# Mutating a nanobody against a bacterial cupin

The target was a bacterial cupin: MLQKLKEIKPKEIIEGYFGKFFHGRNMTIAFWNVKKNSKIPKHNHVHEQCLYVKKGSFKLIMDGKTMKVNENELVFIPSKKPHAGVAITDCELIDIFSPNRTEYSNS

The starting nanobody, numbered sequentially along its chain, was: QLQLVETGGGLVKPGGSLRLSCVVSGFPVRLRGMAWVRQAPGKELEWVSSIFPGLGAIYYEDSVKGRFTISTDNAKNTLYLQMSSLKPEDTAVYYCARALVYDGEYGYWGQGTQVTVSS

Predicted starting complex, target first:
Amino acid sequence: MLQKLKEIKPKEIIEGYFGKFFHGRNMTIAFWNVKKNSKIPKHNHVHEQCLYVKKGSFKLIMDGKTMKVNENELVFIPSKKPHAGVAITDCELIDIFSPNRTEYSNS
Amino acid sequence: QLQLVETGGGLVKPGGSLRLSCVVSGFPVRLRGMAWVRQAPGKELEWVSSIFPGLGAIYYEDSVKGRFTISTDNAKNTLYLQMSSLKPEDTAVYYCARALVYDGEYGYWGQGTQVTVSS
Repeated sequence: MLQKLKEIKPKEIIEGYFGKFFHGRNMTIAFWNVKKNSKIPKHNHVHEQCLYVKKGSFKLIMDGKTMKVNENELVFIPSKKPHAGVAITDCELIDIFSPNRTEYSNS
Repeated sequence: QLQLVETGGGLVKPGGSLRLSCVVSGFPVRLRGMAWVRQAPGKELEWVSSIFPGLGAIYYEDSVKGRFTISTDNAKNTLYLQMSSLKPEDTAVYYCARALVYDGEYGYWGQGTQVTVSS
């Protein structure tokens, strides 16, 4: 089934994080526009997560270490691994979660 | 005009229950991390629980796991702490706060509500 992102209304999930979501039975893809300096607080979740930076630079904090994730770079975040982040620039990010992340559903 | 107002404290016997409320003005709770912290007489502030509603993440300090439940009502912009099986060591002033991390940094604080657990 074809999905066109331009037809999806973005939803602000956390201050400065505007997302568009596609949910399969076993996965979720999130397409983020993130304003410069916006932060994601330290958290964890059962989902495995791949974070891909399509545009901009994003700082990921995991295992007490800071990683700068530049355009065209990807980070794997294991299940239940605590992580936090901040957008160094305005960012376009893609997150892939498995299993599906129902917290981003239309509720 | 950021404002966090805690209510629901009181005197309760050991084993009792209380529900604390925190009404938030000035920002939507659904977009922020929120926390309960407490200060017992003569002690430093202690983190109790945090919730990040947009992320679907909830955390508890070990001594309250299974007894306390944190939640939000995003339509009422309100944070809750349901406390059950209360013990004398839960006696404290309970504050609601904006959480920056789940167990450590907080941006804003309410005035607090007193919880006293005594036989």

All structures and binding outcomes here are computational predictions, and none comes from an assay.

## Phe52→Arg + Tyr102→Met

By prediction, the Phe52→Arg + Tyr102→Met mutant may well have bound less tightly than the starting design. Originally, the nanobody's Phe52 in CDR2 rested on target Pro41, and its Tyr102 in CDR3 lay against target Lys42. With both rings replaced, the model found no reliable binding arrangement, so neither mutation could be singled out.

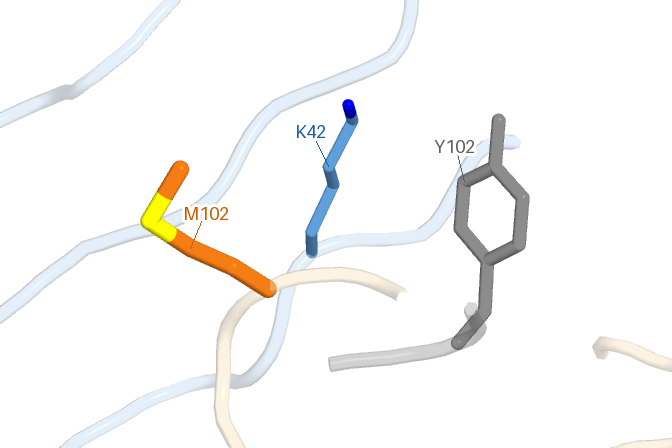
Tyr102→Met beside target Lys42, with the mutant laid onto the earlier design's pose, the old side chain in gray, the new one in orange and the target in blue. Only one of the repeated predictions is pictured each time, with dashes for its possible hydrogen bonds; the text follows the consensus of the predictions, so the two can differ.

## Arg30→Lys + Tyr102→His

For Arg30→Lys + Tyr102→His, the model expected binding to fall. Arg30, in CDR1, had donated a hydrogen bond to the backbone of target Glu12. Lysine keeps the charge but has less reach, while histidine offers target Lys42 a smaller ring than tyrosine. Either could have mattered, but the mutant's position was too uncertain to tell.

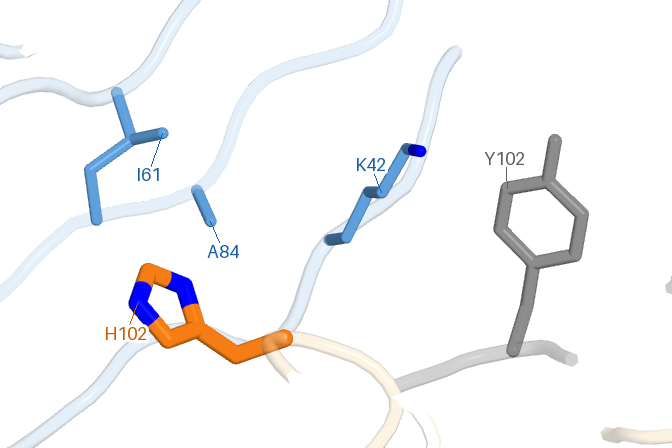
Tyr102→His, laid onto the earlier design's pose, with target Lys42, Ile61 and Ala84.

## Val101→Glu

The Val101→Glu mutant's predicted engagement with the target likely remained steady. This CDR3 valine had packed against target Lys42, whereas glutamate only grazed it. Opposite charges might seem a natural match, but no salt bridge appeared, and the mutation was not kept.

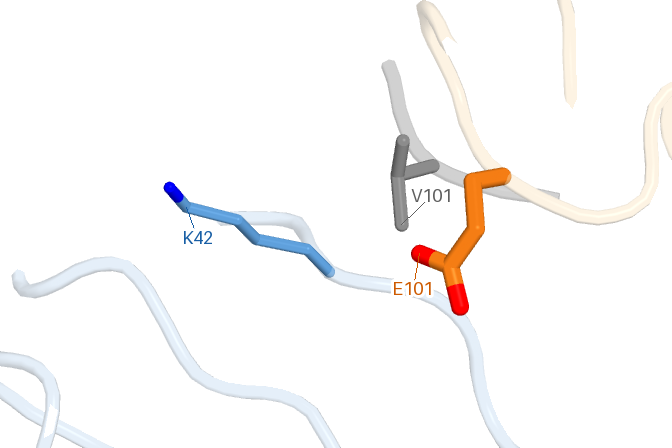
Val101→Glu next to target Lys42.

## Leu31→Val + Phe52→Ala

In the model, Leu31→Val + Phe52→Ala may well have loosened binding relative to the start. Leu31 in CDR1 had lain across target Glu12, Ile13 and Ile14, its backbone hydrogen-bonded to that of target Glu15. Shortening it while removing the ring over target Pro41 probably cost too much nonpolar surface, though no dependable complex emerged to check this against.

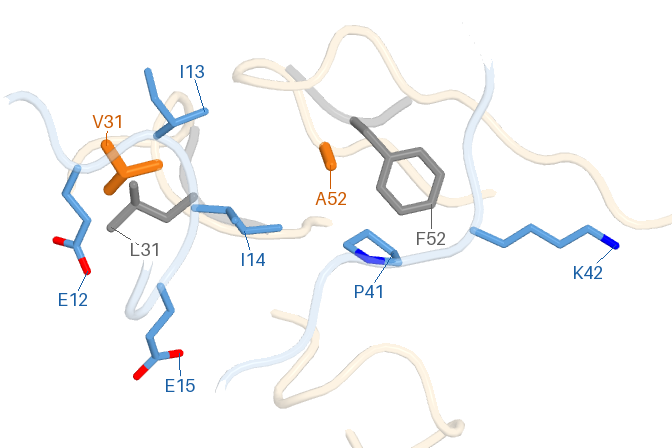
Leu31→Val + Phe52→Ala with target Glu12 through Glu15, Pro41 and Lys42.

## Arg32→His + Tyr102→Asp

For Arg32→His + Tyr102→Asp, the model expected binding to rise, making this the best design so far. In CDR1, Arg32's salt bridge with target Glu15 gave way to histidine packing against the same residue. In CDR3, Asp102 lost the tyrosine's contact with target Lys42 and found no stable partner, but neighboring Val101 gained packing on target Lys39. The CDR3 loop may have settled more comfortably, although the two mutations' effects could not be separated.

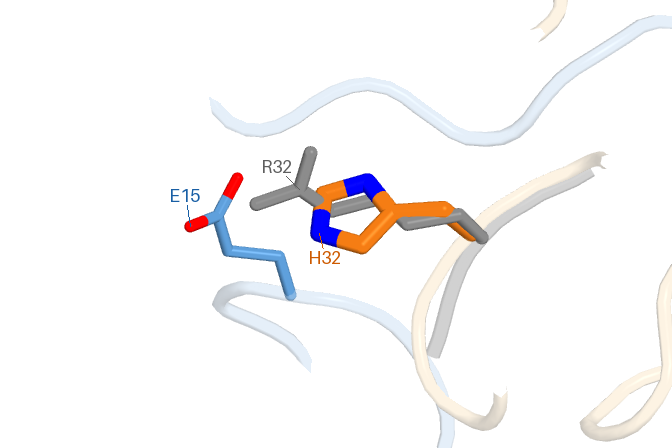
Arg32→His beside target Glu15.

## Phe52→Ile

With Phe52→Ile added, predicted engagement likely intensified by a large margin, and the mutation was carried forward. Isoleucine sat on target Pro41 just as phenylalanine had, so the differences lay around it. The nanobody's Leu55 left target Pro41 and picked up target Tyr104, while its Asp103 came to rest against target Lys42. A smaller, branched hydrophobic side chain plausibly covered the proline while letting the nearby loops fit better.

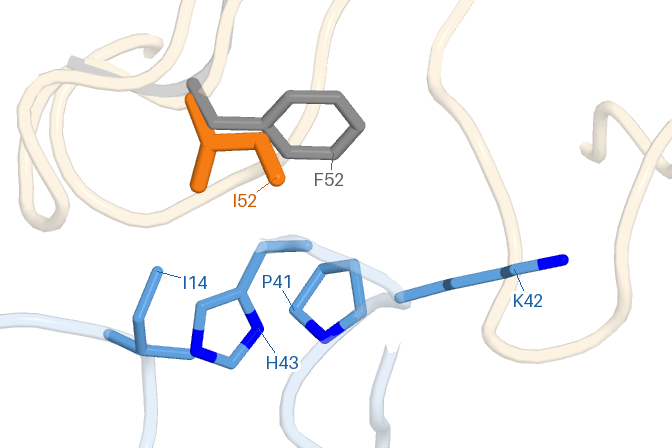
Phe52→Ile among target Ile14, Pro41, Lys42 and His43.

## Ala99→Met

Taken alone, Ala99→Met may well have tightened predicted binding over the best design so far, and it too was kept. Alanine at this CDR3 position had made no lasting contact, while the longer methionine just reached target Pro41 and Lys42. It may have filled spare room at the interface. Still, those touches were light and the nanobody's Leu31 lost its packing on target Ile13, so the contacts explained the gain only partly.

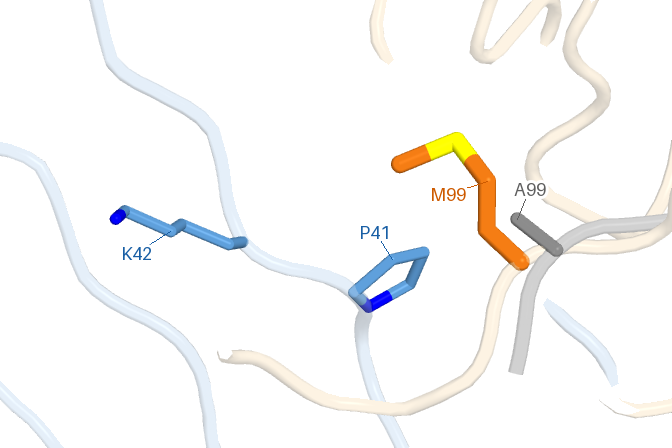
Ala99→Met near target Pro41 and Lys42.

## His32→Arg + Val101→Ser

For His32→Arg + Val101→Ser, binding was expected to fall. Arginine restored the salt bridge with target Glu15. Val101, however, had by now been packing on target Lys39 and Val86 and sharing a backbone hydrogen bond with target Lys42, and serine retained only a faint contact with Lys39. Losing that CDR3 foothold was a plausible cause, and the recovered salt bridge did not rescue the pair.

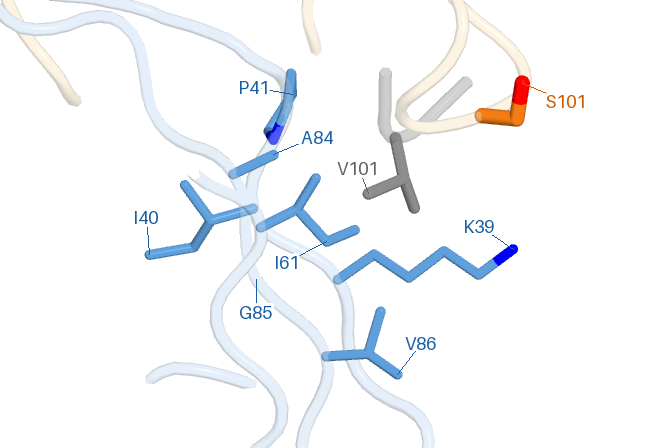
Val101→Ser with nearby target residues, including Lys39, Ile61 and Val86.

## Tyr59→Pro

The Tyr59→Pro mutant's modelled engagement likely faded sharply. Tyr59 in CDR2 had hydrogen-bonded to the backbone of target Asn44, and proline made no consistent contact. The nanobody's Leu55 also came away from target Ile14, Ile40 and Tyr104, suggesting that proline's constrained backbone had reshaped the loop. New backbone hydrogen bonds from nanobody Gly54 and Gly56 to target Arg101 and Glu103, respectively, did not compensate.

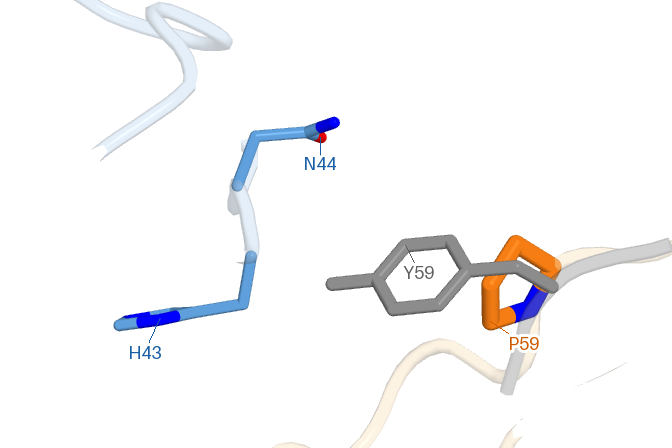
Tyr59→Pro beside target His43 and Asn44.

## Leu55→His

On its own, Leu55→His may well have left predicted binding far weaker than in the best design so far. Leucine had nestled among target Ile14, Ile40, His43 and Tyr104, with its backbone hydrogen-bonded to target Arg101. Histidine formed hydrogen bonds with target Arg101 and Tyr104 but lost the packing on Ile40 and His43. This largely nonpolar pocket seemed to value a snug hydrophobic fit above extra polar bonds.

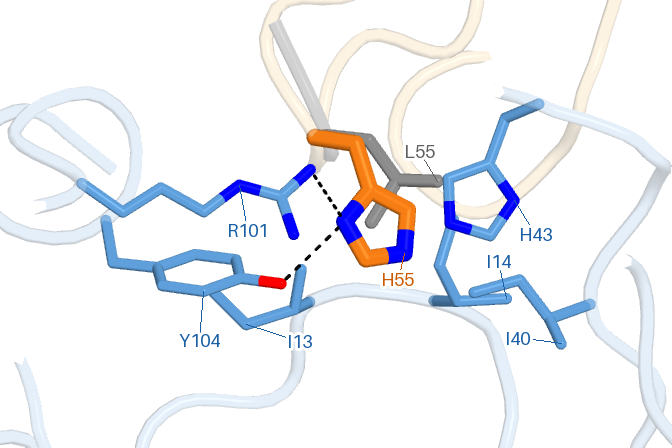
Leu55→His among target Ile13, Ile14, Ile40, His43, Arg101 and Tyr104.

## Leu55→Arg + Asp102→Ala

For Leu55→Arg + Asp102→Ala, the model expected binding to fall steeply. Arginine abandoned leucine's pocket for target Asn106, and the nanobody's Ile52 shifted from target Pro41 to His43. Alanine gave up only aspartate's glancing contact with target Ile61. The difficulty of burying a charge in the pocket looked like the stronger explanation, though neither mutation was tried separately.

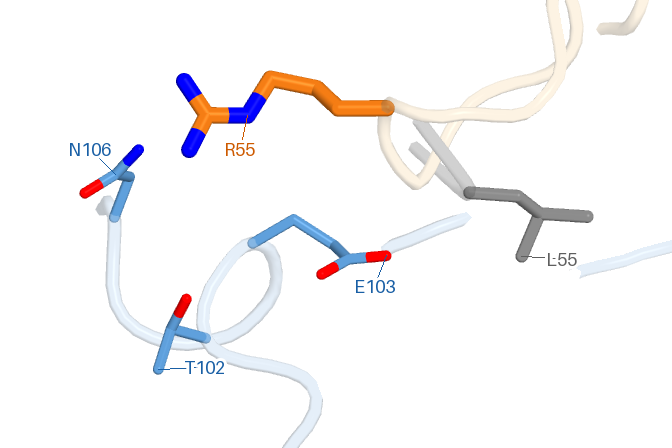
Leu55→Arg with target Thr102, Glu103 and Asn106, the old binder laid onto the new pose.

## Ile52→Tyr + Gly54→Phe

Predicted engagement likely dropped a long way with Ile52→Tyr + Gly54→Phe. Ile52 had covered target Pro41, and Gly54 had skimmed target Ile13 and Tyr104. Two added aromatic rings may have overcrowded CDR2, but the mutant could not be placed on the target with confidence, leaving its contacts unknown.

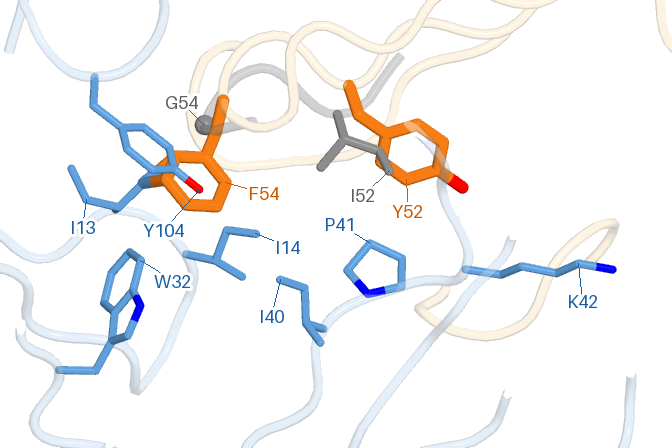
Ile52→Tyr + Gly54→Phe with target residues including Ile13, Trp32, Pro41 and Tyr104.

## Asp102→Thr + Gly107→Asp

By prediction, the Asp102→Thr + Gly107→Asp mutant may well have bound more tightly than the best design so far, and both CDR3 mutations were retained. Where aspartate had only brushed target Ile61, threonine packed against it, a sensible pairing for an uncharged side chain bearing a methyl group. Nanobody position 107 had no stable target contact before or after. That pointed toward threonine, without excluding an indirect effect of Asp107.

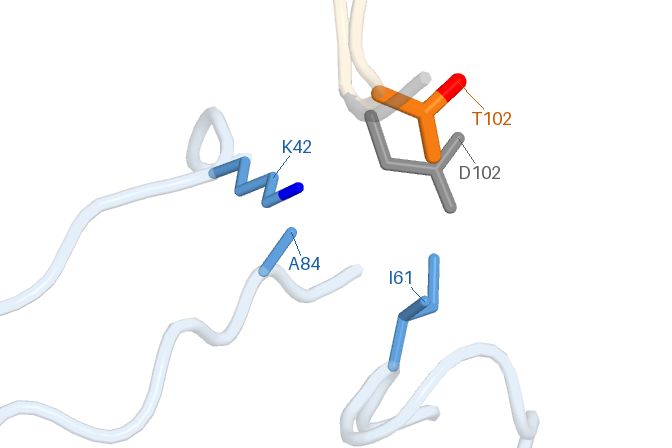
Asp102→Thr with target Lys42, Ile61 and Ala84.

## Leu55→Gly + Gly56→Asn

For Leu55→Gly + Gly56→Asn, the model expected a large fall in binding. Glycine had no side chain to fill the pocket and merely grazed target Arg101 and Glu103. Asn56 touched target Glu103 as lightly as its predecessor had, and the nanobody's Thr102 lost its hold on target Ile61. The result again fitted a role for Leu55 as an anchor.

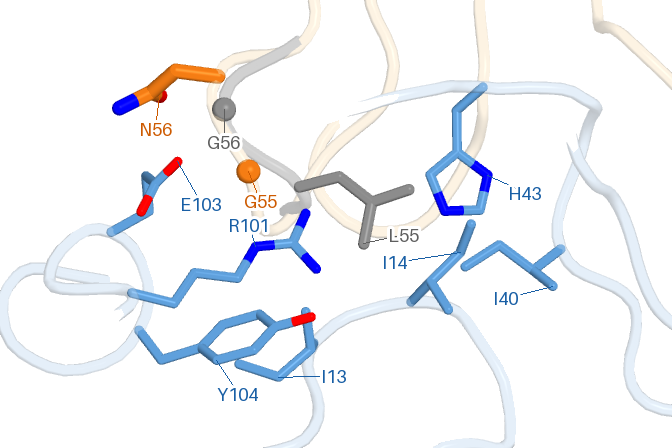
Leu55→Gly + Gly56→Asn with target residues including Ile14, Ile40, Arg101, Glu103 and Tyr104.

## Met99→Glu + Thr102→Tyr

The Met99→Glu + Thr102→Tyr mutant's computed engagement likely faded. Glutamate kept a light touch on target Pro41 but not Lys42, while tyrosine still packed on target Ile61. The nanobody's Val101 gained contact with that isoleucine yet lost its backbone hydrogen bond to target Lys42. The pair may have nudged CDR3 out of alignment with the target's backbone.

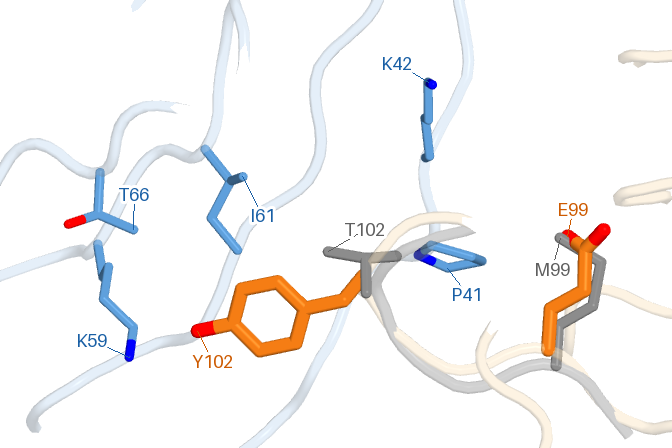
Met99→Glu + Thr102→Tyr with target Pro41, Lys42, Lys59, Ile61 and Thr66.

## His32→Arg + Gly33→Tyr

As modelled, the His32→Arg + Gly33→Tyr mutant may well have bound far less tightly than the best design so far. Arginine regained the salt bridge to target Glu15, and tyrosine pressed on target Pro41, which glycine had hardly reached. Elsewhere, nanobody Leu31 and Leu55 lost their packing on target Glu15 and Tyr104, respectively, and Val101 lost its backbone bond to target Lys42. Added bulk in CDR1 perhaps disturbed the seating of all three loops.

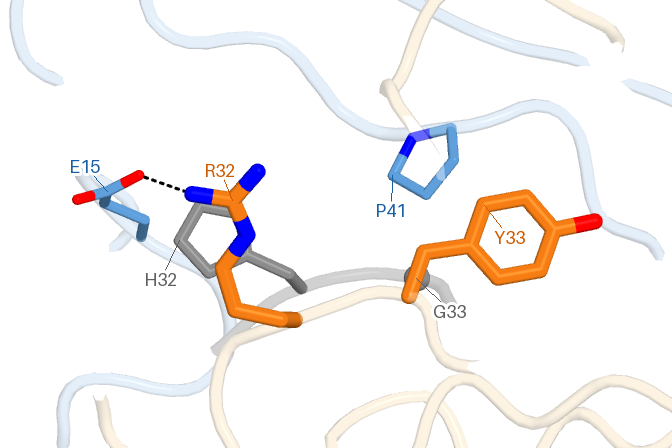
His32→Arg + Gly33→Tyr beside target Glu15 and Pro41.

## Gly54→Tyr

For Gly54→Tyr, binding was expected to fall markedly. Glycine had lightly touched target Ile13, Tyr104 and Ser107. Tyrosine packed against target Ile13, but the nanobody's Arg30 lost its hydrogen bond to the backbone of target Glu12. This CDR2 turn may have needed glycine's small size or backbone freedom.

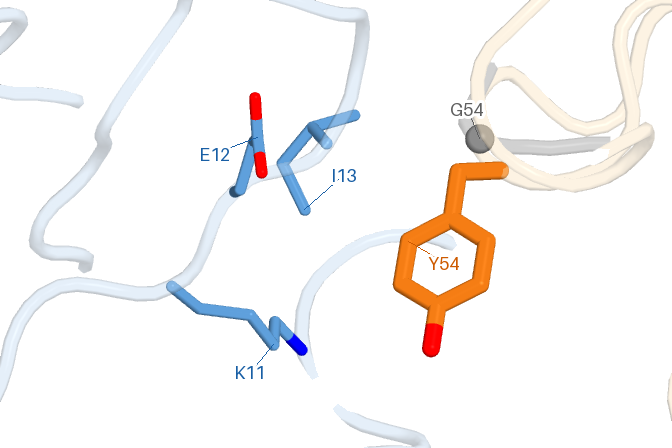
Gly54→Tyr near target Lys11, Glu12 and Ile13.

## The resulting design and what the predictions favored

The best design overall was: QLQLVETGGGLVKPGGSLRLSCVVSGFPVRLHGMAWVRQAPGKELEWVSSIIPGLGAIYYEDSVKGRFTISTDNAKNTLYLQMSSLKPEDTAVYYCARMLVTDGEYDYWGQGTQVTVSS

It carried Arg32→His + Phe52→Ile + Ala99→Met + Tyr102→Thr + Gly107→Asp. Its interface was modelled with confidence, and it was predicted to bind far better than the start.

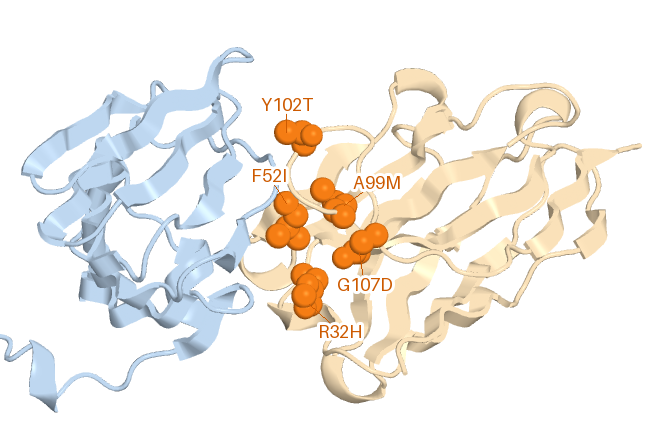
The whole final complex, with the target in pale blue, the binder in pale orange and side chains that differ from the start as orange spheres.

In CDR2, the predictions favored aliphatic side chains: isoleucine at 52 over target Pro41, and leucine at 55 in the pocket formed by target Ile14, Ile40, His43 and Tyr104. They also favored keeping the nanobody's Gly54 and its Tyr59, which bonded to the backbone of target Asn44.

In CDR1, the preferred design held the backbone of target Glu12 and Glu15 through Arg30 and Leu31, with His32 resting on target Glu15. In CDR3, it placed methionine at 99, packed Val101 on target Lys39 and Val86, and set Thr102 against target Ile61. Target Lys42 was held by both the backbone of nanobody Val101 and a salt bridge from nanobody Asp103. The support for the nanobody's His32, Thr102 and Asp107 came only from paired mutations.

The predictions argued against polar, charged or absent side chains at nanobody position 55, proline at 59, and aromatic bulk at 52, 54 and possibly 33. Above all, they favored preserving the hydrophobic fit and the backbone hydrogen bonds, since a new salt bridge or polar contact repeatedly failed to make up for their loss.